# Mutating a minibinder against SsrA-binding protein

The target is SsrA-binding protein from the PVC group.

Target sequence: MPGPSENSIHRIATNRKATRDYFVETRIEAGIALQGTEVKAIRAGHISLVGAFARMDNGEAFVQNLTIQPYEFGNRFNHEPIRPRRLLLHRKELDRLTAATTQKGLTLVPLAVYFKRGKVKIELGVCRGKRQHDKRETLRRKTSERETQRAIRSATR

Starting binder sequence: DYYEELKEEVRRIIEELIKMSGNTNVYVGEILARLGSDGKVQIVFRIYAKGEITEEDEDLIYYIFRALRKIYPDKKVQALLNKEQ

Every structure and binding outcome here comes from computation rather than experiment.

## Candidate 1: Gln42Tyr + Glu58Tyr

Introduced into the starting design, Gln42Tyr + Glu58Tyr produces a predicted loss in binding. The binder's Gln42 hydrogen-bonds to target Glu80 and the Ile82 backbone, while its Glu58 forms a salt bridge with target Arg16. The mutant cannot be placed reliably on the target. Losing these polar pairings may explain the result, though neither mutation is tested alone. Both are discarded.

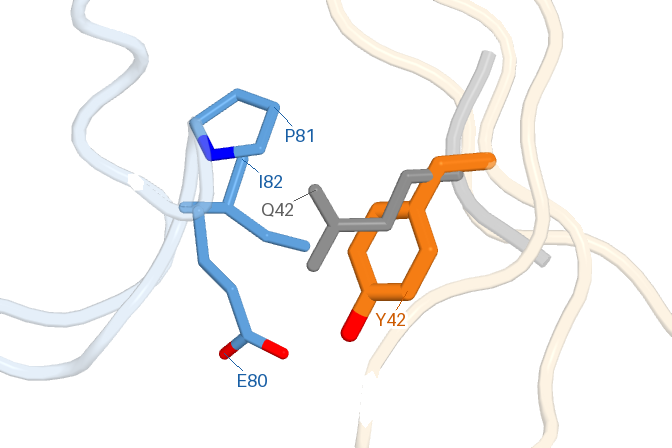
Gln42Tyr, with the old side chain in gray, the new one in orange, and target Glu80, Pro81 and Ile82 in blue. Here and below, any dashes link polar atoms that lie close in one sampled model; the discussion ignores those that don't recur across predictions.

## Candidate 2: Glu30Arg

Our model estimates that Glu30Arg leaves binding about the same. Glu30, on the binder's first strand, has no lasting partner, whereas arginine forms a salt bridge with target Glu72. Other binder residues gain contacts with target Gln69, Pro70 and Glu80. The cost of taking charged groups out of water may offset these additions. The starting design is retained.

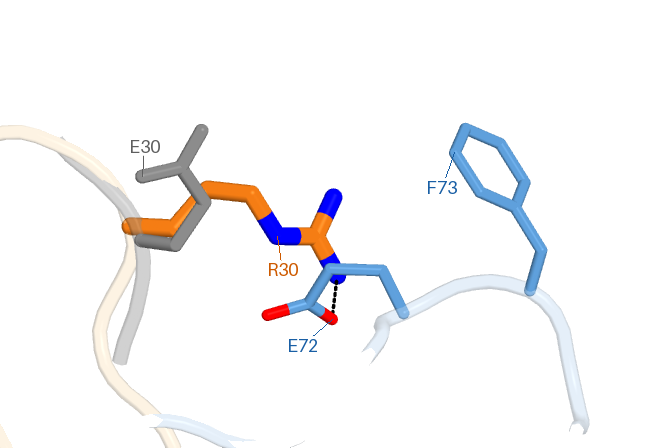
Glu30Arg with target Glu72 and Phe73.

## Candidate 3: Val44Leu + Tyr63Leu

The Val44Leu + Tyr63Leu variant is predicted to bind less strongly. Val44, on the binder's second strand, rests against target Thr67, Pro81 and Ile82, while Tyr63, on its second helix, only grazes target Ser144. The mutant complex is too uncertain to interpret. Leucine may suit the strand less well than beta-branched valine, but losing the tyrosine could also matter. Neither mutation is kept.

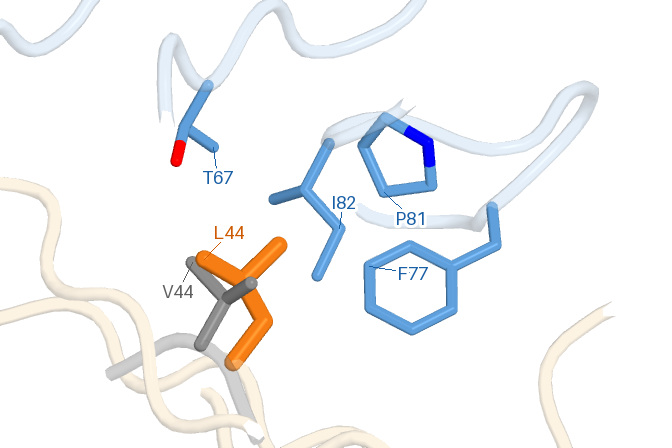
Val44Leu with target Thr67, Phe77, Pro81 and Ile82.

## Candidate 4: Met20Glu + Leu80Phe

Relative to the starting design, Met20Glu + Leu80Phe seems to favor complex formation in the model. On the binder's third strand, Phe80 keeps leucine's contacts with target His46, Ile47, Ser48 and Gln69 and also reaches Thr67. On its first helix, Met20 lies against target Glu147, Arg150 and Ala151, whereas glutamate only brushes Glu147. Binder Glu58 also gains a salt bridge to target Arg20.

The aromatic ring plausibly covers its patch better, although its effect is not isolated. This candidate becomes the best design so far.

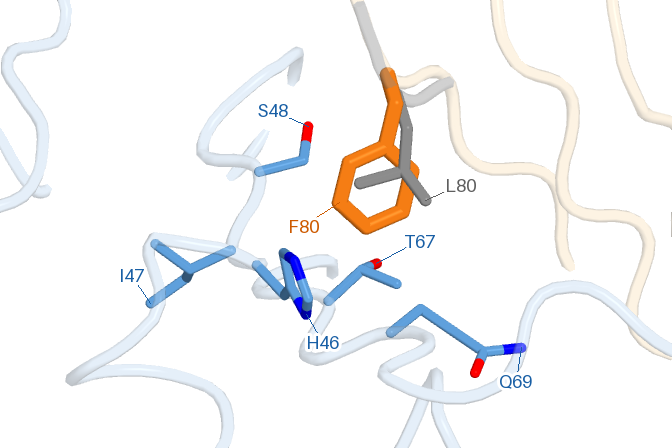
Leu80Phe with target His46, Ile47, Ser48, Thr67 and Gln69.

## Candidate 5: Glu9Pro + Val44Ile

Added to the best design so far, Glu9Pro + Val44Ile produces a computed gain in binding. In the binder's first helix, position 9 trades contact with target Thr156 for a faint touch on Ala155. Ile44 meets target Pro81 and Ile82 as valine does, adding bulk while preserving beta branching. Elsewhere, binder Arg12 settles against target Ala155, and binder Arg34 pairs with target Glu80. The contacts do not reveal which mutation helps, and both are carried forward.

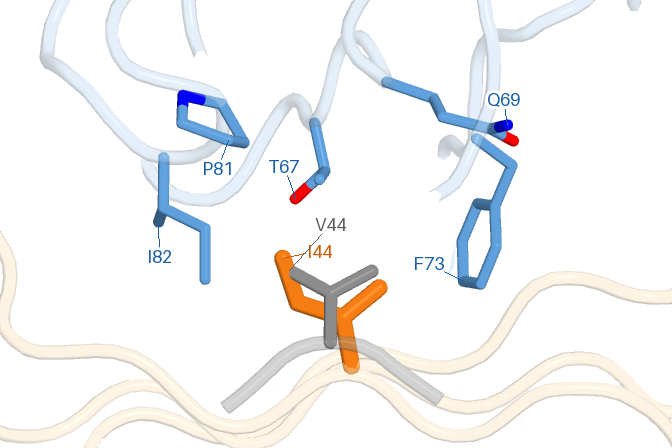
Val44Ile with target Thr67, Gln69, Phe73, Pro81 and Ile82.

## Candidate 6: Pro9Trp + Phe80Thr

Our model estimates that Pro9Trp + Phe80Thr greatly diminishes binding. Binder Pro9 hardly reaches the target, but Phe80 lies across target Ile47, Ser48, Thr67 and Gln69. No dependable arrangement emerges for the mutant. Threonine may be too small and polar to replace the ring, although the bulky tryptophan could contribute. Both are rejected.

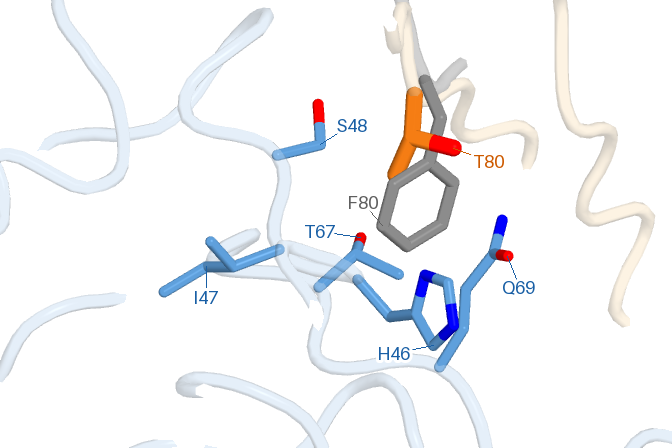
Phe80Thr with target His46, Ile47, Ser48, Thr67 and Gln69.

## Candidate 7: Leu32Tyr

The Leu32Tyr variant is expected to bind about as strongly as the best design so far. Leu32, on the binder's first strand, touches target Phe73, while tyrosine finds no consistent partner. This suggests that the hydrophobic contact contributes little. Leucine stays.

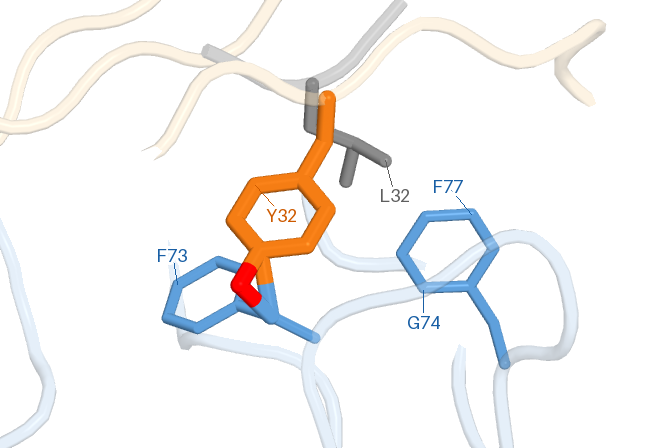
Leu32Tyr with target Phe73, Gly74 and Phe77.

## Candidate 8: Phe80Arg

Relative to the best design so far, Phe80Arg is predicted to strongly disfavor complex formation. It removes the ring that covers target Ile47, Ser48, Thr67 and Gln69, and the binder's placement becomes uncertain. Arginine is large but flexible and charged, so size alone appears insufficient here. Phenylalanine is retained.

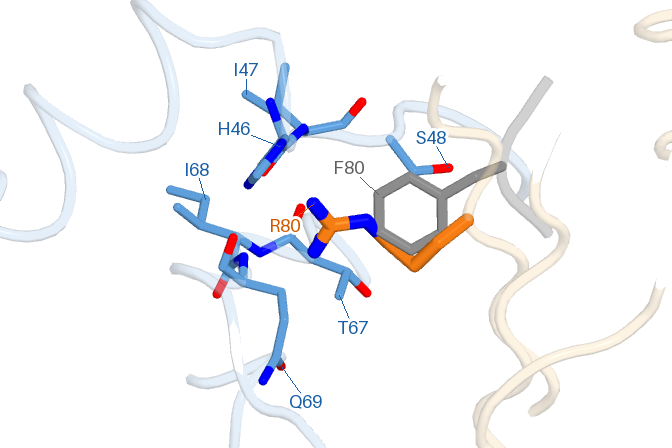
Phe80Arg with target His46, Ile47, Ser48, Thr67, Ile68 and Gln69.

## Candidate 9: Asp59Arg

Introduced into the best design so far, Asp59Arg produces a large loss in modelled binding. Asp59, on the binder's second helix, forms salt bridges with target Lys17 and Arg20. Arginine instead puts positive charge near target Arg20 and Arg140. Turning attraction into repulsion is the likely cause, and aspartate stays.

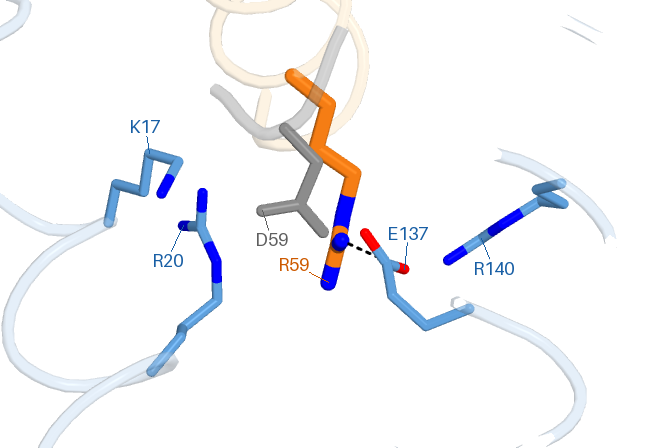
Asp59Arg with target Lys17, Arg20, Glu137 and Arg140.

## Candidate 10: Arg34Lys + Glu58Gln

By our model's estimate, Arg34Lys + Glu58Gln sharply weakens binding. Arg34, on the binder's first strand, leans on target Phe77 and pairs with Glu80, while lysine merely skims Phe77. Binder Glu58 bridges to target Arg16 and Arg20, while neutral glutamine keeps only a marginal contact with Arg16.

The backbone hydrogen bond from binder Ile53 to target Arg16 also disappears, as does the salt bridge from binder Asp59 to target Lys17. A weakened charge network is a plausible explanation, though either mutation could be responsible. Both are dropped.

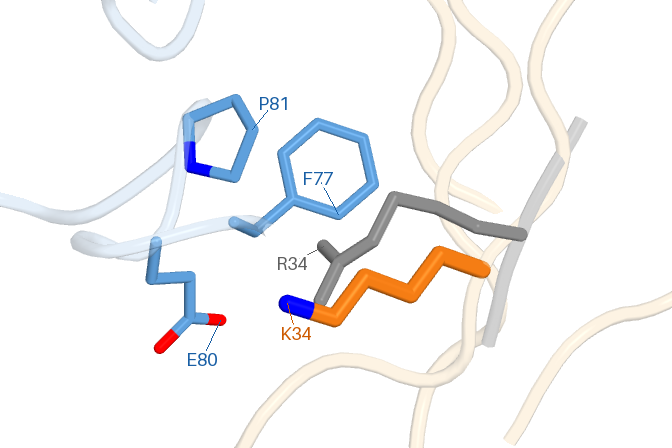
Arg34Lys with target Phe77, Glu80 and Pro81.

## Candidate 11: Leu17Ala

The Leu17Ala variant probably binds about as strongly, according to the model. Leu17, in the binder's first helix, only just reaches target Thr148, and alanine makes no persistent contact. Binder Arg12 and Glu16 also lose their packing against target Ala155 and Ala151, respectively, so this edge of the interface seems forgiving. The mutation is not adopted.

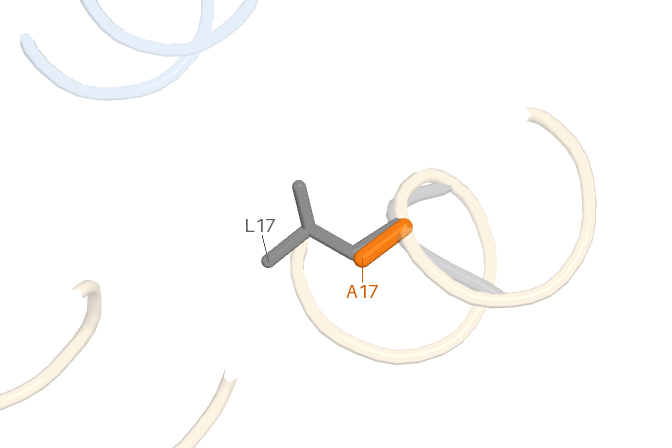
Leu17Ala, with the old binder overlaid on the new pose and no target residue near enough to draw.

## Candidate 12: Pro9Glu + Arg12Lys

Relative to the best design so far, Pro9Glu + Arg12Lys seems to leave predicted complex formation unaffected. Binder position 9 remains at the fringe, near target Ala155. Lys12 loses arginine's close fit and hydrogen bond to that residue's backbone, and binder Gln78 loses its hydrogen bond to the target Val50 backbone. Unless the mutations offset each other, neither Pro9 nor Arg12 appears essential. The design is left unchanged.

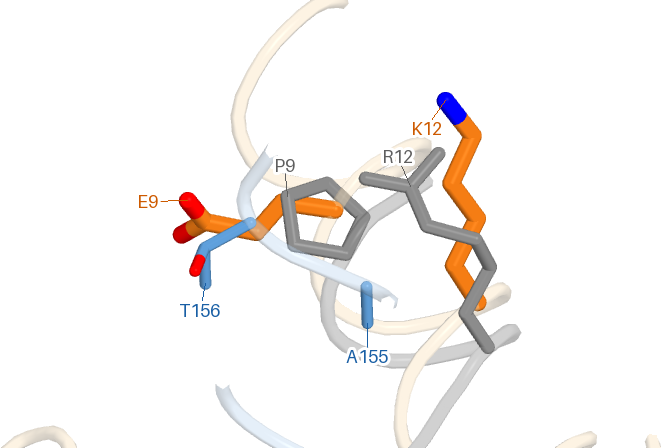
Pro9Glu + Arg12Lys with target Ala155 and Thr156.

## Candidate 13: Phe80Pro

Placed in the best design so far, Phe80Pro produces a steep predicted loss in binding. The ring that meets target Ile47, Ser48, Thr67 and Gln69 is gone, and the model cannot settle on a trustworthy complex. Proline lacks a backbone NH and may distort the strand, but losing a large hydrophobic side chain would also account for the threonine and arginine results. Phe80 stays.

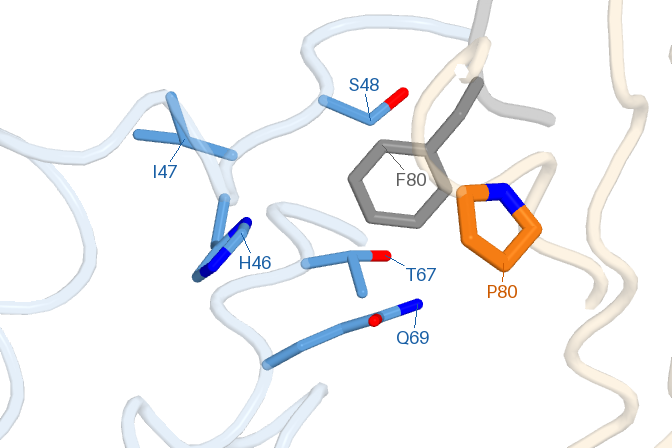
Phe80Pro with target His46, Ile47, Ser48, Thr67 and Gln69.

## Candidate 14: Ile13Leu + Ile31Tyr

Our model estimates that Ile13Leu + Ile31Tyr greatly reduces binding. Binder Ile13, in the first helix, has no stable target contact, and Ile31, in the first strand, only grazes target Phe73. Neither replacement engages the target.

Elsewhere, binder Arg34 and Glu58 lose salt bridges to target Glu80 and Arg20, respectively. Some new packing forms around target Glu80 and Pro81, but binder Asp38 brings negative charge near Glu80. Altered packing within the binder may shift the interface, since the mutated residues' own contacts explain little. Both mutations are discarded.

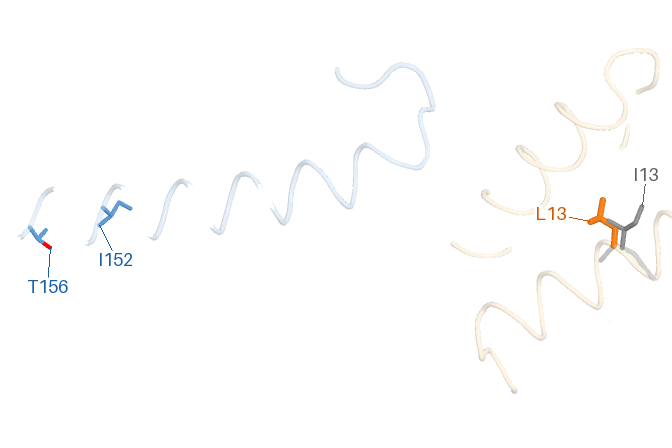
Ile13Leu with target Ile152 and Thr156.

## Candidate 15: Gln78Gly

The Gln78Gly variant is predicted to bind much more strongly. Gln78, on the binder's third strand, sits against target Ser48, Val50, Thr67 and Ile82 and hydrogen-bonds to Thr67 and the backbones of Val50 and Asn65. Glycine retains only light contact with Thr67 and Ile82. Meanwhile, binder Gln42 gains packing against target Glu80 and a hydrogen bond to the Ile82 backbone, and binder Arg34 loses its salt bridge to Glu80.

The contacts alone do not explain so large a gain. Removing glutamine may relieve crowding or avoid the cost of burying a polar group. This candidate becomes the best design so far.

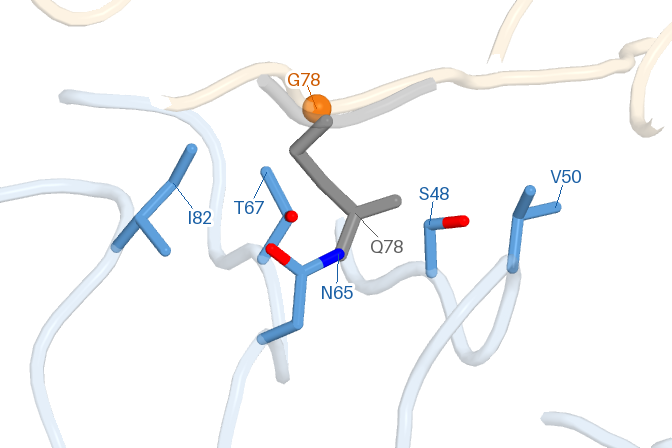
Gln78Gly with target Ser48, Val50, Asn65, Thr67 and Ile82.

## Candidate 16: Glu16Arg + Glu20Gln

Relative to the best design so far, Glu16Arg + Glu20Gln appears to make little difference to modelled complex formation. In the binder's first helix, Glu16 touches target Ala151, and Glu20 lies near the like-charged target Glu147. Neither replacement holds a contact. Lost packing and relieved repulsion may cancel, or both may be minor. Neither mutation is kept.

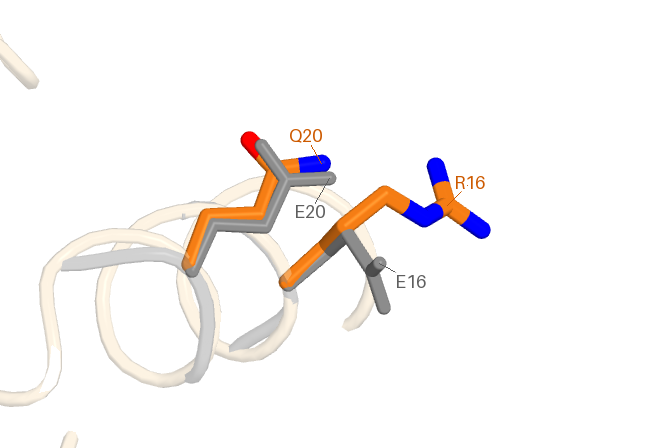
Glu16Arg + Glu20Gln, with the old binder overlaid on the new pose and no target residue near enough to draw.

## The final design and what the target favors

The best design overall is candidate 15, carrying Glu9Pro + Met20Glu + Val44Ile + Gln78Gly + Leu80Phe. It is predicted to bind far better than the starting design, and its interface is modelled with confidence.

Final binder sequence: DYYEELKEPVRRIIEELIKESGNTNVYVGEILARLGSDGKVQIIFRIYAKGEITEEDEDLIYYIFRALRKIYPDKKVGAFLNKEQ

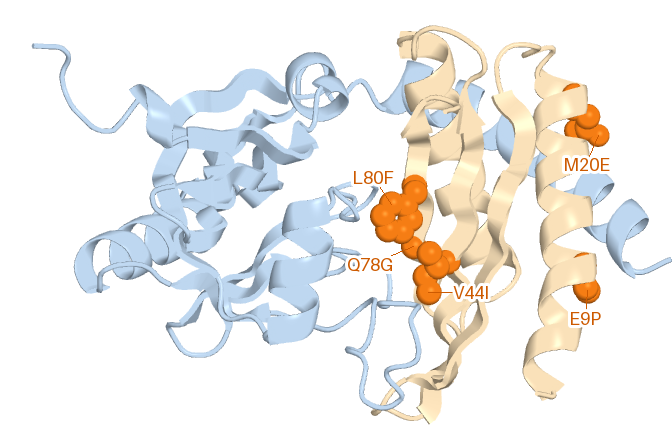
The final complex, with the target in pale blue, the binder in pale orange, and side chains that differ from the start as orange spheres.

The predictions favor a large hydrophobic side chain at binder position 80, where phenylalanine covers target His46, Ile47, Ser48, Thr67 and Gln69. Variants with threonine, arginine or proline there all fare far worse. At nearby position 78, they strongly prefer glycine to glutamine despite the lost hydrogen bonds. This strand also engages through its backbone, with binder Val77 and Ala79 hydrogen-bonding to target Asn65 and Ser48.

On the second helix, the predictions favor acidic residues: binder Glu55, Glu58 and Asp59 face the target's basic patch of Arg16, Lys17 and Arg20. On the second strand, they favor polar Gln42 beside target Glu80 and Ile82, and a beta-branched residue such as Ile44 against target Thr67 and Pro81. The evidence for positions 42, 44 and 58 comes from paired mutations, and that for position 55 from contacts alone.

The substitutions tried at binder positions 12, 16, 17, 30 and 32 change predicted binding little. The changes to avoid are reversing the charge at position 59, removing the hydrophobic bulk at position 80 and, less certainly, neutralizing Glu58 or altering Ile13 and Ile31, which may support the interface from within the binder.